The target was the alkylhydroperoxidase AhpD from Vitreoscilla, or possibly one domain of it. Its binding site was largely helical. One stretch, from Tyr14 to Asp30, presented the nonpolar Ile18 and Ala22 among several glutamines. Phe53 and Leu57 offered further hydrophobic surface, Glu35, Asp61 and Lys64 supplied charges, and loop residues such as Leu9 and Leu145 completed the site.

Target sequence: MKRISLSNLKSEPYQHMIQLDAQVNQMVQDAGIDEGFHHLLRLHGSRLNGCAFCVKLHLADALKHGENTERITLSAVWRESQYFSPAEKAALALIEALTHIDQAPLLENSYAQAQALWSEEALIALEWIGIVINAWNRIGIAGQLQAKP

Starting design, a minibinder of 94 residues: SKYEKKLIKAIKYLQKLIKEYQETVEEYEEEAKEKKDDDDDDDDDDEDDDDELAWLKMKIKNLAYQIPYNAEKVAMHAYDVKHFGGHHGGHHLQ

Backbone model:
Amino acid sequence: MKRISLSNLKSEPYQHMIQLDAQVNQMVQDAGIDEGFHHLLRLHGSRLNGCAFCVKLHLADALKHGENTERITLSAVWRESQYFSPAEKAALALIEALTHIDQAPLLENSYAQAQALWSEEALIALEWIGIVINAWNRIGIAGQLQAKP
Amino acid sequence: SKYEKKLIKAIKYLQKLIKEYQETVEEYEEEAKEKKDDDDDDDDDDEDDDDELAWLKMKIKNLAYQIPYNAEKVAMHAYDVKHFGGHHGGHHLQ
Repeated sequence: MKRISLSNLKSEPYQHMIQLDAQVNQMVQDAGIDEGFHHLLRLHGSRLNGCAFCVKLHLADALKHGENTERITLSAVWRESQYFSPAEKAALALIEALTHIDQAPLLENSYAQAQALWSEEALIALEWIGIVINAWNRIGIAGQLQAKP
Repeated sequence: SKYEKKLIKAIKYLQKLIKEYQETVEEYEEEAKEKKDDDDDDDDDDEDDDDELAWLKMKIKNLAYQIPYNAEKVAMHAYDVKHFGGHHGGHHLQ
């Protein structure tokens, strides 16, 4: 049977999801978070959830906005890399904790580290990145979107 | 001044969004044109079944939500430069 897509532009919930995402993009910009790094964070969450379609999209946008293949590749093993500042590692940890939300100690530790290294405005934006990318990953995976060449 | 720096930053970001919007629309039109030329009958292939076209439409709409907000920010910062860079009839600002 054909998998029903949630990516229906005529659907009210999908339109509201796009609006929410646009507001998060604005929040991230206002907080001064680098746009390339923003897409790297979304790629990171998408990789953790196994949403190949979303990984491909954010790979392209990360590269367009100044990220490079070494940082993108090493984000999968960010704990073992010197390619990321302490603040960037805290953001990556926070996205990871928001994705593995059923592992309570991860969020408490990552929140404390991010709070120490990011402004309040940026911390809020980072959490919203985690929230919206996980929602997009669910939409894509539930609809069986595939990464295509 | 700090007001002028905020205005310039807002203008640059709005310009970036408009450019991205125009580029994405052009990409959508080229992709849609190529697929229309290969399939002339409007059959049961819905316009939203193509993942690439749907992604481009979503990106266009996302940018369309951001542009008016950022245009308003430019206007707000321009008013700030005007008001703090001048005097108001008979009254002086610090």

All structures and binding outcomes described here were computed rather than measured. The binder met the target mainly through its third helix, with support from its first. Each variant was made from the best design so far and compared with it.

## Variant 1: W55Y

W55Y was predicted to leave the binder about as sticky toward the target as before. Trp55, in the binder's third helix, had rested against target Phe53 and Leu57. The smaller tyrosine kept Leu57, gave up Phe53 and formed a hydrogen bond to target Asp61. The polar gain may have offset the lost packing, and Trp55 was retained.

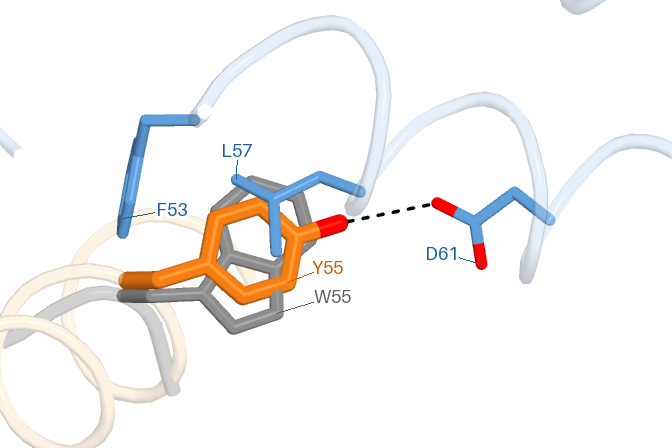
W55Y beside target Phe53, Leu57 and Asp61, with the old side chain in gray, the new one in orange and target residues in blue. Only one of the repeated predictions is pictured each time, with dashes for its possible hydrogen bonds; the text goes by what most predictions agree on, which may be fewer bonds.

## Variant 2: Y65D

Y65D reduced predicted target engagement relative to the best design so far. Tyr65, also in the third helix, had lain across target Ile18, Gln19 and Ala22. The aspartate variant could not be placed reliably, so its contacts were unknown. A short, charged side chain was probably a poor substitute for a ring over this partly nonpolar patch, and the edit was dropped.

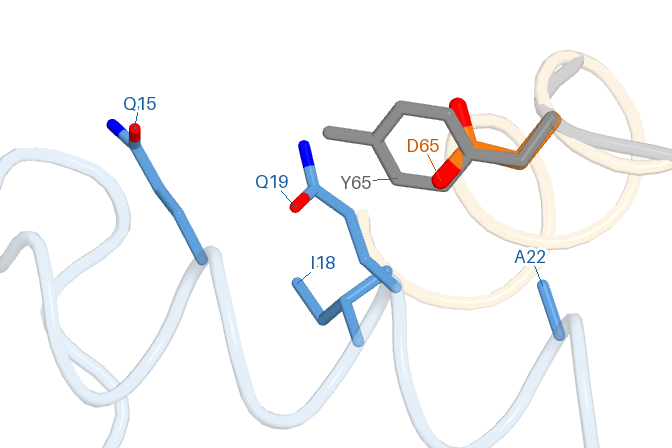
Y65D with target Gln15, Ile18, Gln19 and Ala22.

## Variant 3: E20Q

Judged against the best design so far, E20Q conferred little change in predicted binding. Glu20, in the binder's first helix, had sat near the like charge of target Glu35. Glutamine replaced this pairing with a hydrogen bond, while binder Gln66 lost its packing against target Ala22. The apparent repulsion may have cost little in the first place. Glu20 stayed.

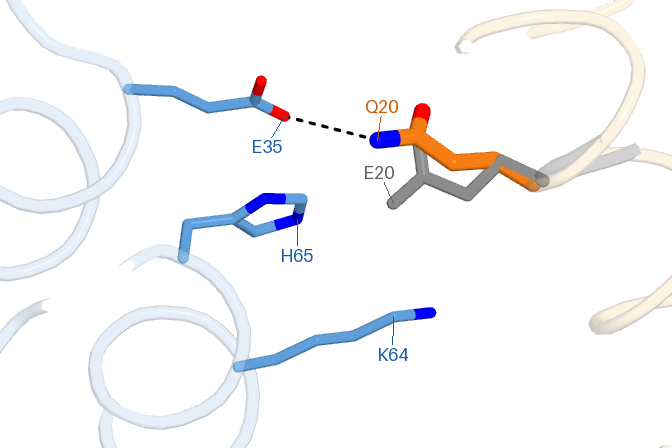
E20Q with target Glu35, Lys64 and His65.

## Variant 4: E20M + E47N + Y65P

E20M + E47N + Y65P rendered the binder less sticky in the prediction. Met20 only grazed target Glu35 and His65, and position 47, in the second helix, had no persistent target contact before or after. Pro65 brushed target Ala22 and lacked the tyrosine's packing on Ile18 and Gln19. Elsewhere, binder Lys61 reached target Leu9, and binder Asp49 lost its salt bridge to target Lys2.

Proline was a plausible cause, since it removed the ring and tends to disrupt helices, but the edits were not separated. None was kept.

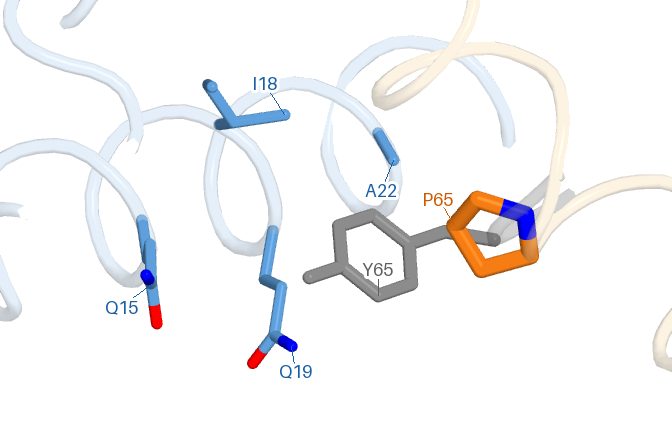
The Y65P edit with target Gln15, Ile18, Gln19 and Ala22.

## Variant 5: Y65F

With Y65F, computed target engagement was comparable to that of the best design so far. Phenylalanine covered target Ile18, Gln19 and Ala22 just as tyrosine had. This suggested that the ring did the useful work and that the hydroxyl was dispensable in this design. Tyr65 remained in place.

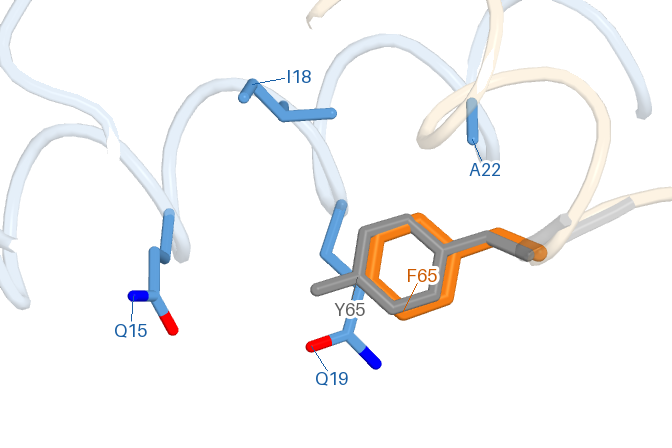
Y65F with target Gln15, Ile18, Gln19 and Ala22.

## Variant 6: Y13P + Q66D + Y69K

Y13P + Q66D + Y69K conferred greatly diminished predicted binding. Binder Tyr13, in the first helix, had packed against target Gln29, while Gln66 and Tyr69, in the third, had met target Ala22 and Gln26, respectively. No dependable arrangement of the new complex emerged. A proline within a helix and new charges at packing positions could each have done harm, so the loss could not be assigned to one edit. All were discarded.

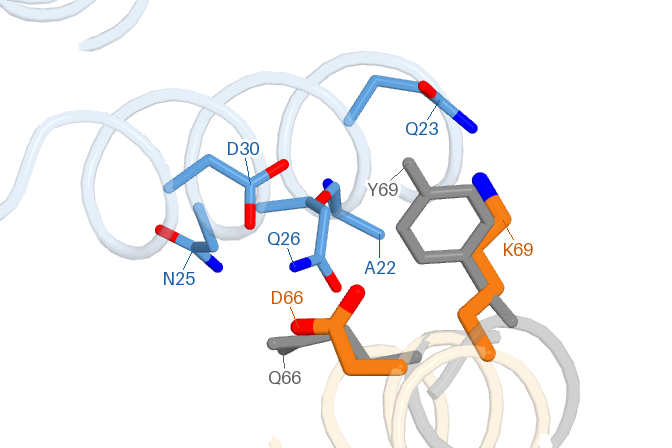
The Q66D and Y69K edits with target Ala22, Gln23, Asn25, Gln26 and Asp30.

## Variant 7: D48N

D48N was expected to make the binder no more or less sticky. Position 48, in the binder's second helix, made no lasting contact with the target as either aspartate or asparagine. Its charge therefore seemed to matter little to the interface, and the edit was not adopted.

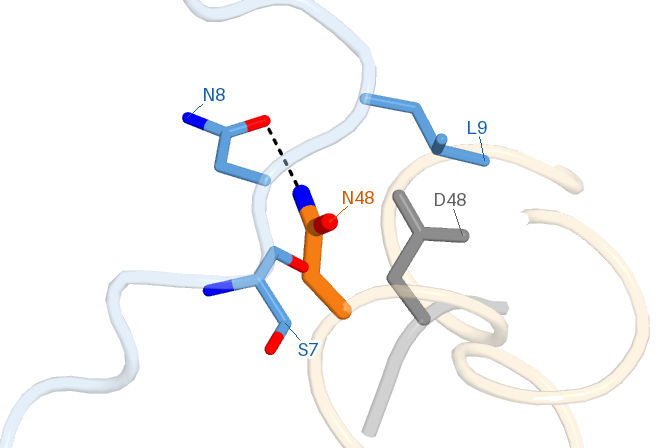
D48N with target Ser7, Asn8 and Leu9.

## Variant 8: E23L + D51A + M58Q

Predicted target engagement fell with E23L + D51A + M58Q. Binder Glu23, in the first helix, had formed a salt bridge with target Lys64. In the third helix, Asp51 had packed against target Leu145, and Met58 against Tyr14, Ile18 and Trp136.

The variant's placement was too uncertain to assign contacts. Leucine could not preserve a salt bridge, alanine offered less surface, and glutamine brought a polar amide to a hydrophobic patch. Any of these might have contributed, and none was carried forward.

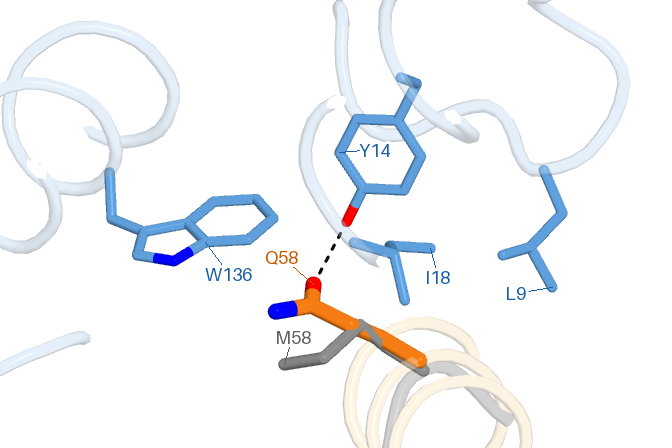
The M58Q edit with target Leu9, Tyr14, Ile18 and Trp136.

## Variant 9: Y13T

Compared with the best design so far, Y13T conferred essentially unchanged predicted binding. Threonine still packed against target Gln29, suggesting that this contact did not need a large ring. The salt bridge between binder Asp49 and target Lys2 disappeared without evident cost. Tyr13 was kept.

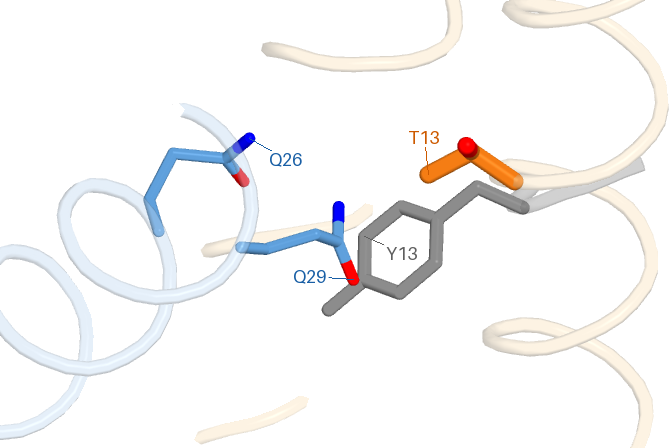
Y13T with target Gln26 and Gln29.

## Variant 10: N70A

N70A was predicted to render the binder stickier toward the target. Asn70, in the third helix, had hydrogen-bonded to target Gln26, which alanine touched only lightly. Its neighbors shifted as well. Binder Asn62 gained packing on target Ile18, Gln66 packed against target Asn25, and Tyr69 formed a hydrogen bond to target Gln19, although Tyr65 lost contact with Ala22.

The small, helix-favoring alanine may have let the helix settle more favorably, outweighing the lost hydrogen bond. This variant became the best design so far.

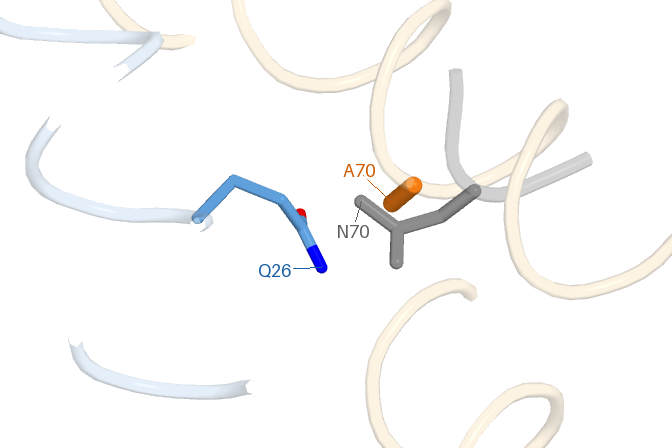
N70A with target Gln26.

## Variant 11: Y65R

Y65R sharply reduced computed target engagement. Like the tyrosine, arginine packed against target Ile18 and Gln19, and it added hydrogen bonds to Gln15 and Gln19. Binder Ala70 also gained a backbone hydrogen bond with target Gln26. However, binder Asn62 lost its packing on Ile18, and binder Glu20 came near the like charge of target Asp61.

These contacts did not fully explain so large a loss. Taken with the aspartate and phenylalanine variants, the result suggested that position 65 favored a neutral aromatic ring over either charge. Arginine was rejected.

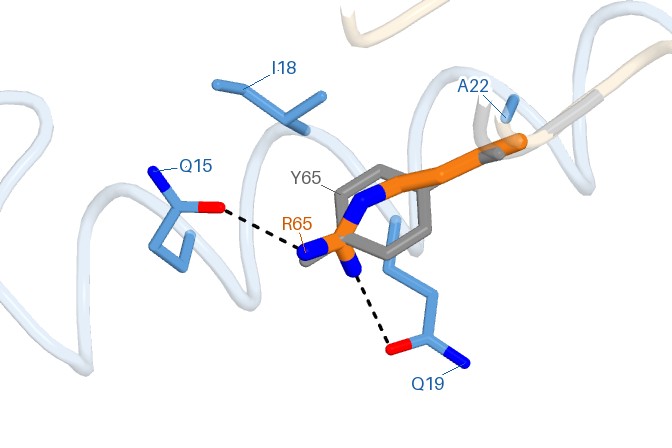
Y65R with target Gln15, Ile18, Gln19 and Ala22.

## Variant 12: E20D + M58A + Y69L

Judged against the best design so far, E20D + M58A + Y69L conferred improved predicted binding. Asp20 remained near target Glu35 but gained a salt bridge to target Lys64. Ala58 preserved the methionine's packing on target Tyr14 and Ile18 with much less bulk. Leu69 kept contact with target Gln23 and Gln26, giving up the tyrosine's packing on Ala22 and its hydrogen bonds to Gln19 and Gln23.

Binder Tyr65 now hydrogen-bonded to Gln19, Ala70 made a backbone hydrogen bond with Gln26, and an unfavorable pairing of binder Lys59 with target Lys64 disappeared. Better charge pairing and a closer fit of smaller side chains were both plausible, but no edit could be credited alone. All three were carried forward.

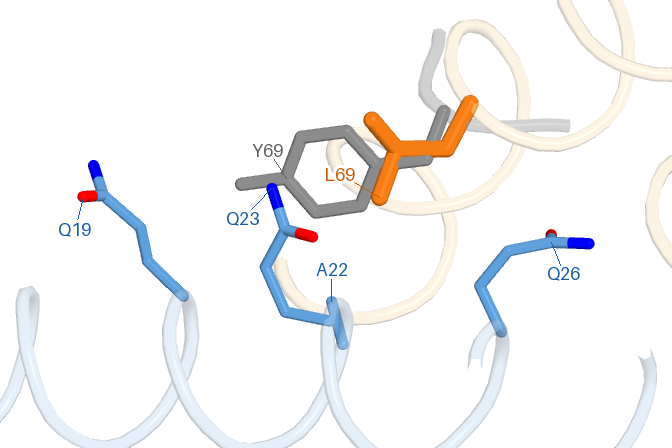
The Y69L edit with target Gln19, Ala22, Gln23 and Gln26.

## Variant 13: Y13F

Y13F made the binder far less sticky in the prediction. Phenylalanine kept the contact with target Gln29 and added Gln26. Binder Gln66 regained target Ala22, but Asn62 lost its packing on target Ile18 and Leu69 lost target Gln23.

Since threonine had been tolerated in an earlier design, position 13 may have preferred a hydroxyl-bearing side chain beside these glutamines. No hydrogen bond from that hydroxyl was seen, however, and the size of the loss remained unexplained. Tyr13 stayed.

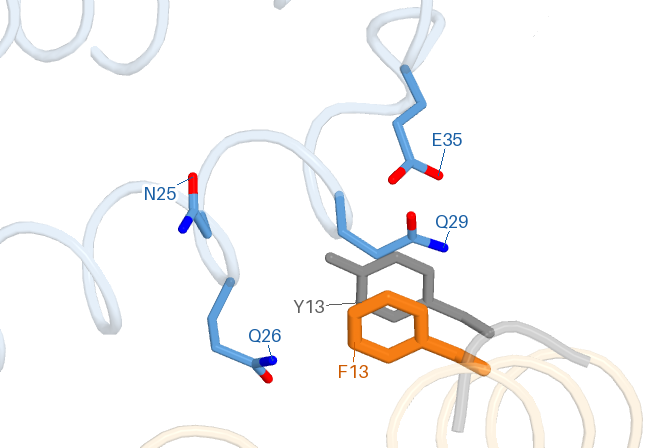
Y13F with target Asn25, Gln26, Gln29 and Glu35.

## Variant 14: A54I

Modelled target engagement improved with A54I. Ala54, early in the binder's third helix, had scarcely reached Ser7 in a target loop, whereas isoleucine packed against it. Farther along the helix, binder Gln66 gained packing and a hydrogen bond with target Gln26, while Ala70 lost its backbone hydrogen bond to that residue. The larger side chain probably filled unused space at the edge of the site. The edit joined the best design so far.

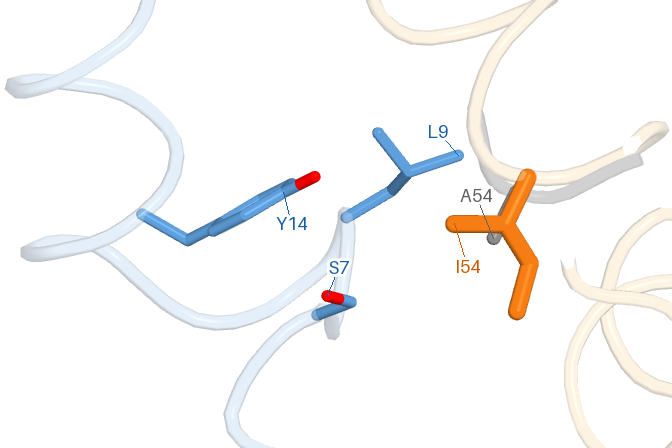
A54I with target Ser7, Leu9 and Tyr14.

## Variant 15: Q66M

Against the best design so far, Q66M conferred diminished predicted binding. Gln66 had packed against target Asn25 and Gln26 and hydrogen-bonded to the latter. Methionine packed against Ala22 and Asn25 and left Gln26. Binder Asn62 also lost its hydrogen bond to target Asp21 and exchanged packing on Ile18 for a hydrogen bond to that residue's backbone. A neutral amide appeared to suit this polar surface better, and Gln66 was retained.

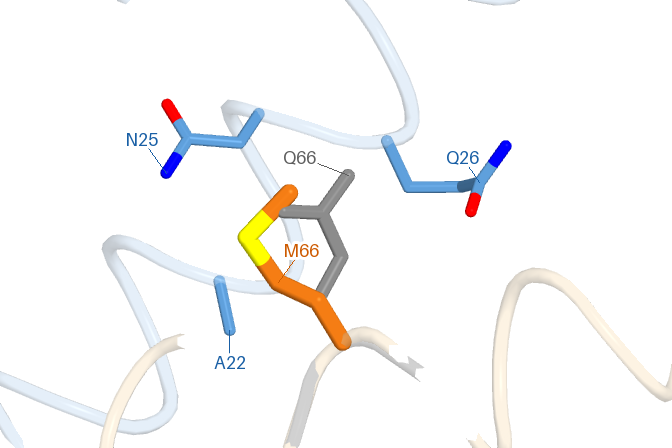
Q66M with target Ala22, Asn25 and Gln26.

## The resulting design and the target's preferences

The best design overall carried E20D + A54I + M58A + Y69L + N70A. It was predicted to bind far better than the starting design, and its interface was modelled with confidence.

Final sequence: SKYEKKLIKAIKYLQKLIKDYQETVEEYEEEAKEKKDDDDDDDDDDEDDDDELIWLKAKIKNLAYQIPLAAEKVAMHAYDVKHFGGHHGGHHLQ

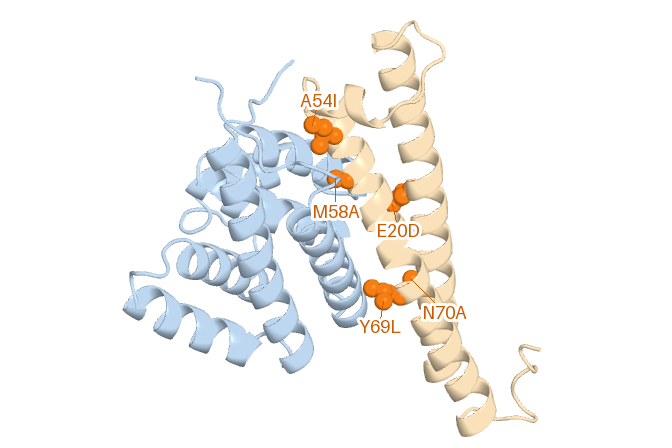
The whole final complex, with the target in pale blue, the binder in pale orange and side chains that differ from the start as orange spheres.

The predictions favored a binder whose third helix carried most of the interface. Position 65 called for an aromatic ring over target Ile18 and Gln19, and position 55 accepted tryptophan or tyrosine near target Leu57. Isoleucine was preferred to alanine at 54, alanine to asparagine at 70, and glutamine to methionine at 66. Ala58 and Leu69 supplied compact nonpolar packing, although they were supported only jointly with Asp20. Asn62, never edited, hydrogen-bonded to target Asp21 and Asn25, and its packing on Ile18 was lost in several variants with weaker predicted binding.

Around this core, the favored design paired binder Lys16 with target Glu35, Asp20 and Glu23 with target Lys64, Lys59 with target Asp61, and Lys73 with target Asp30, though these pairs were not tested individually. Position 13 accommodated tyrosine or threonine beside target Gln29. The predictions argued against phenylalanine there, against either charge at 65 and, less directly, against proline in the contacting helices. Overall, they favored side chains whose size and polarity fitted the local surface, and an added hydrogen bond was not in itself enough.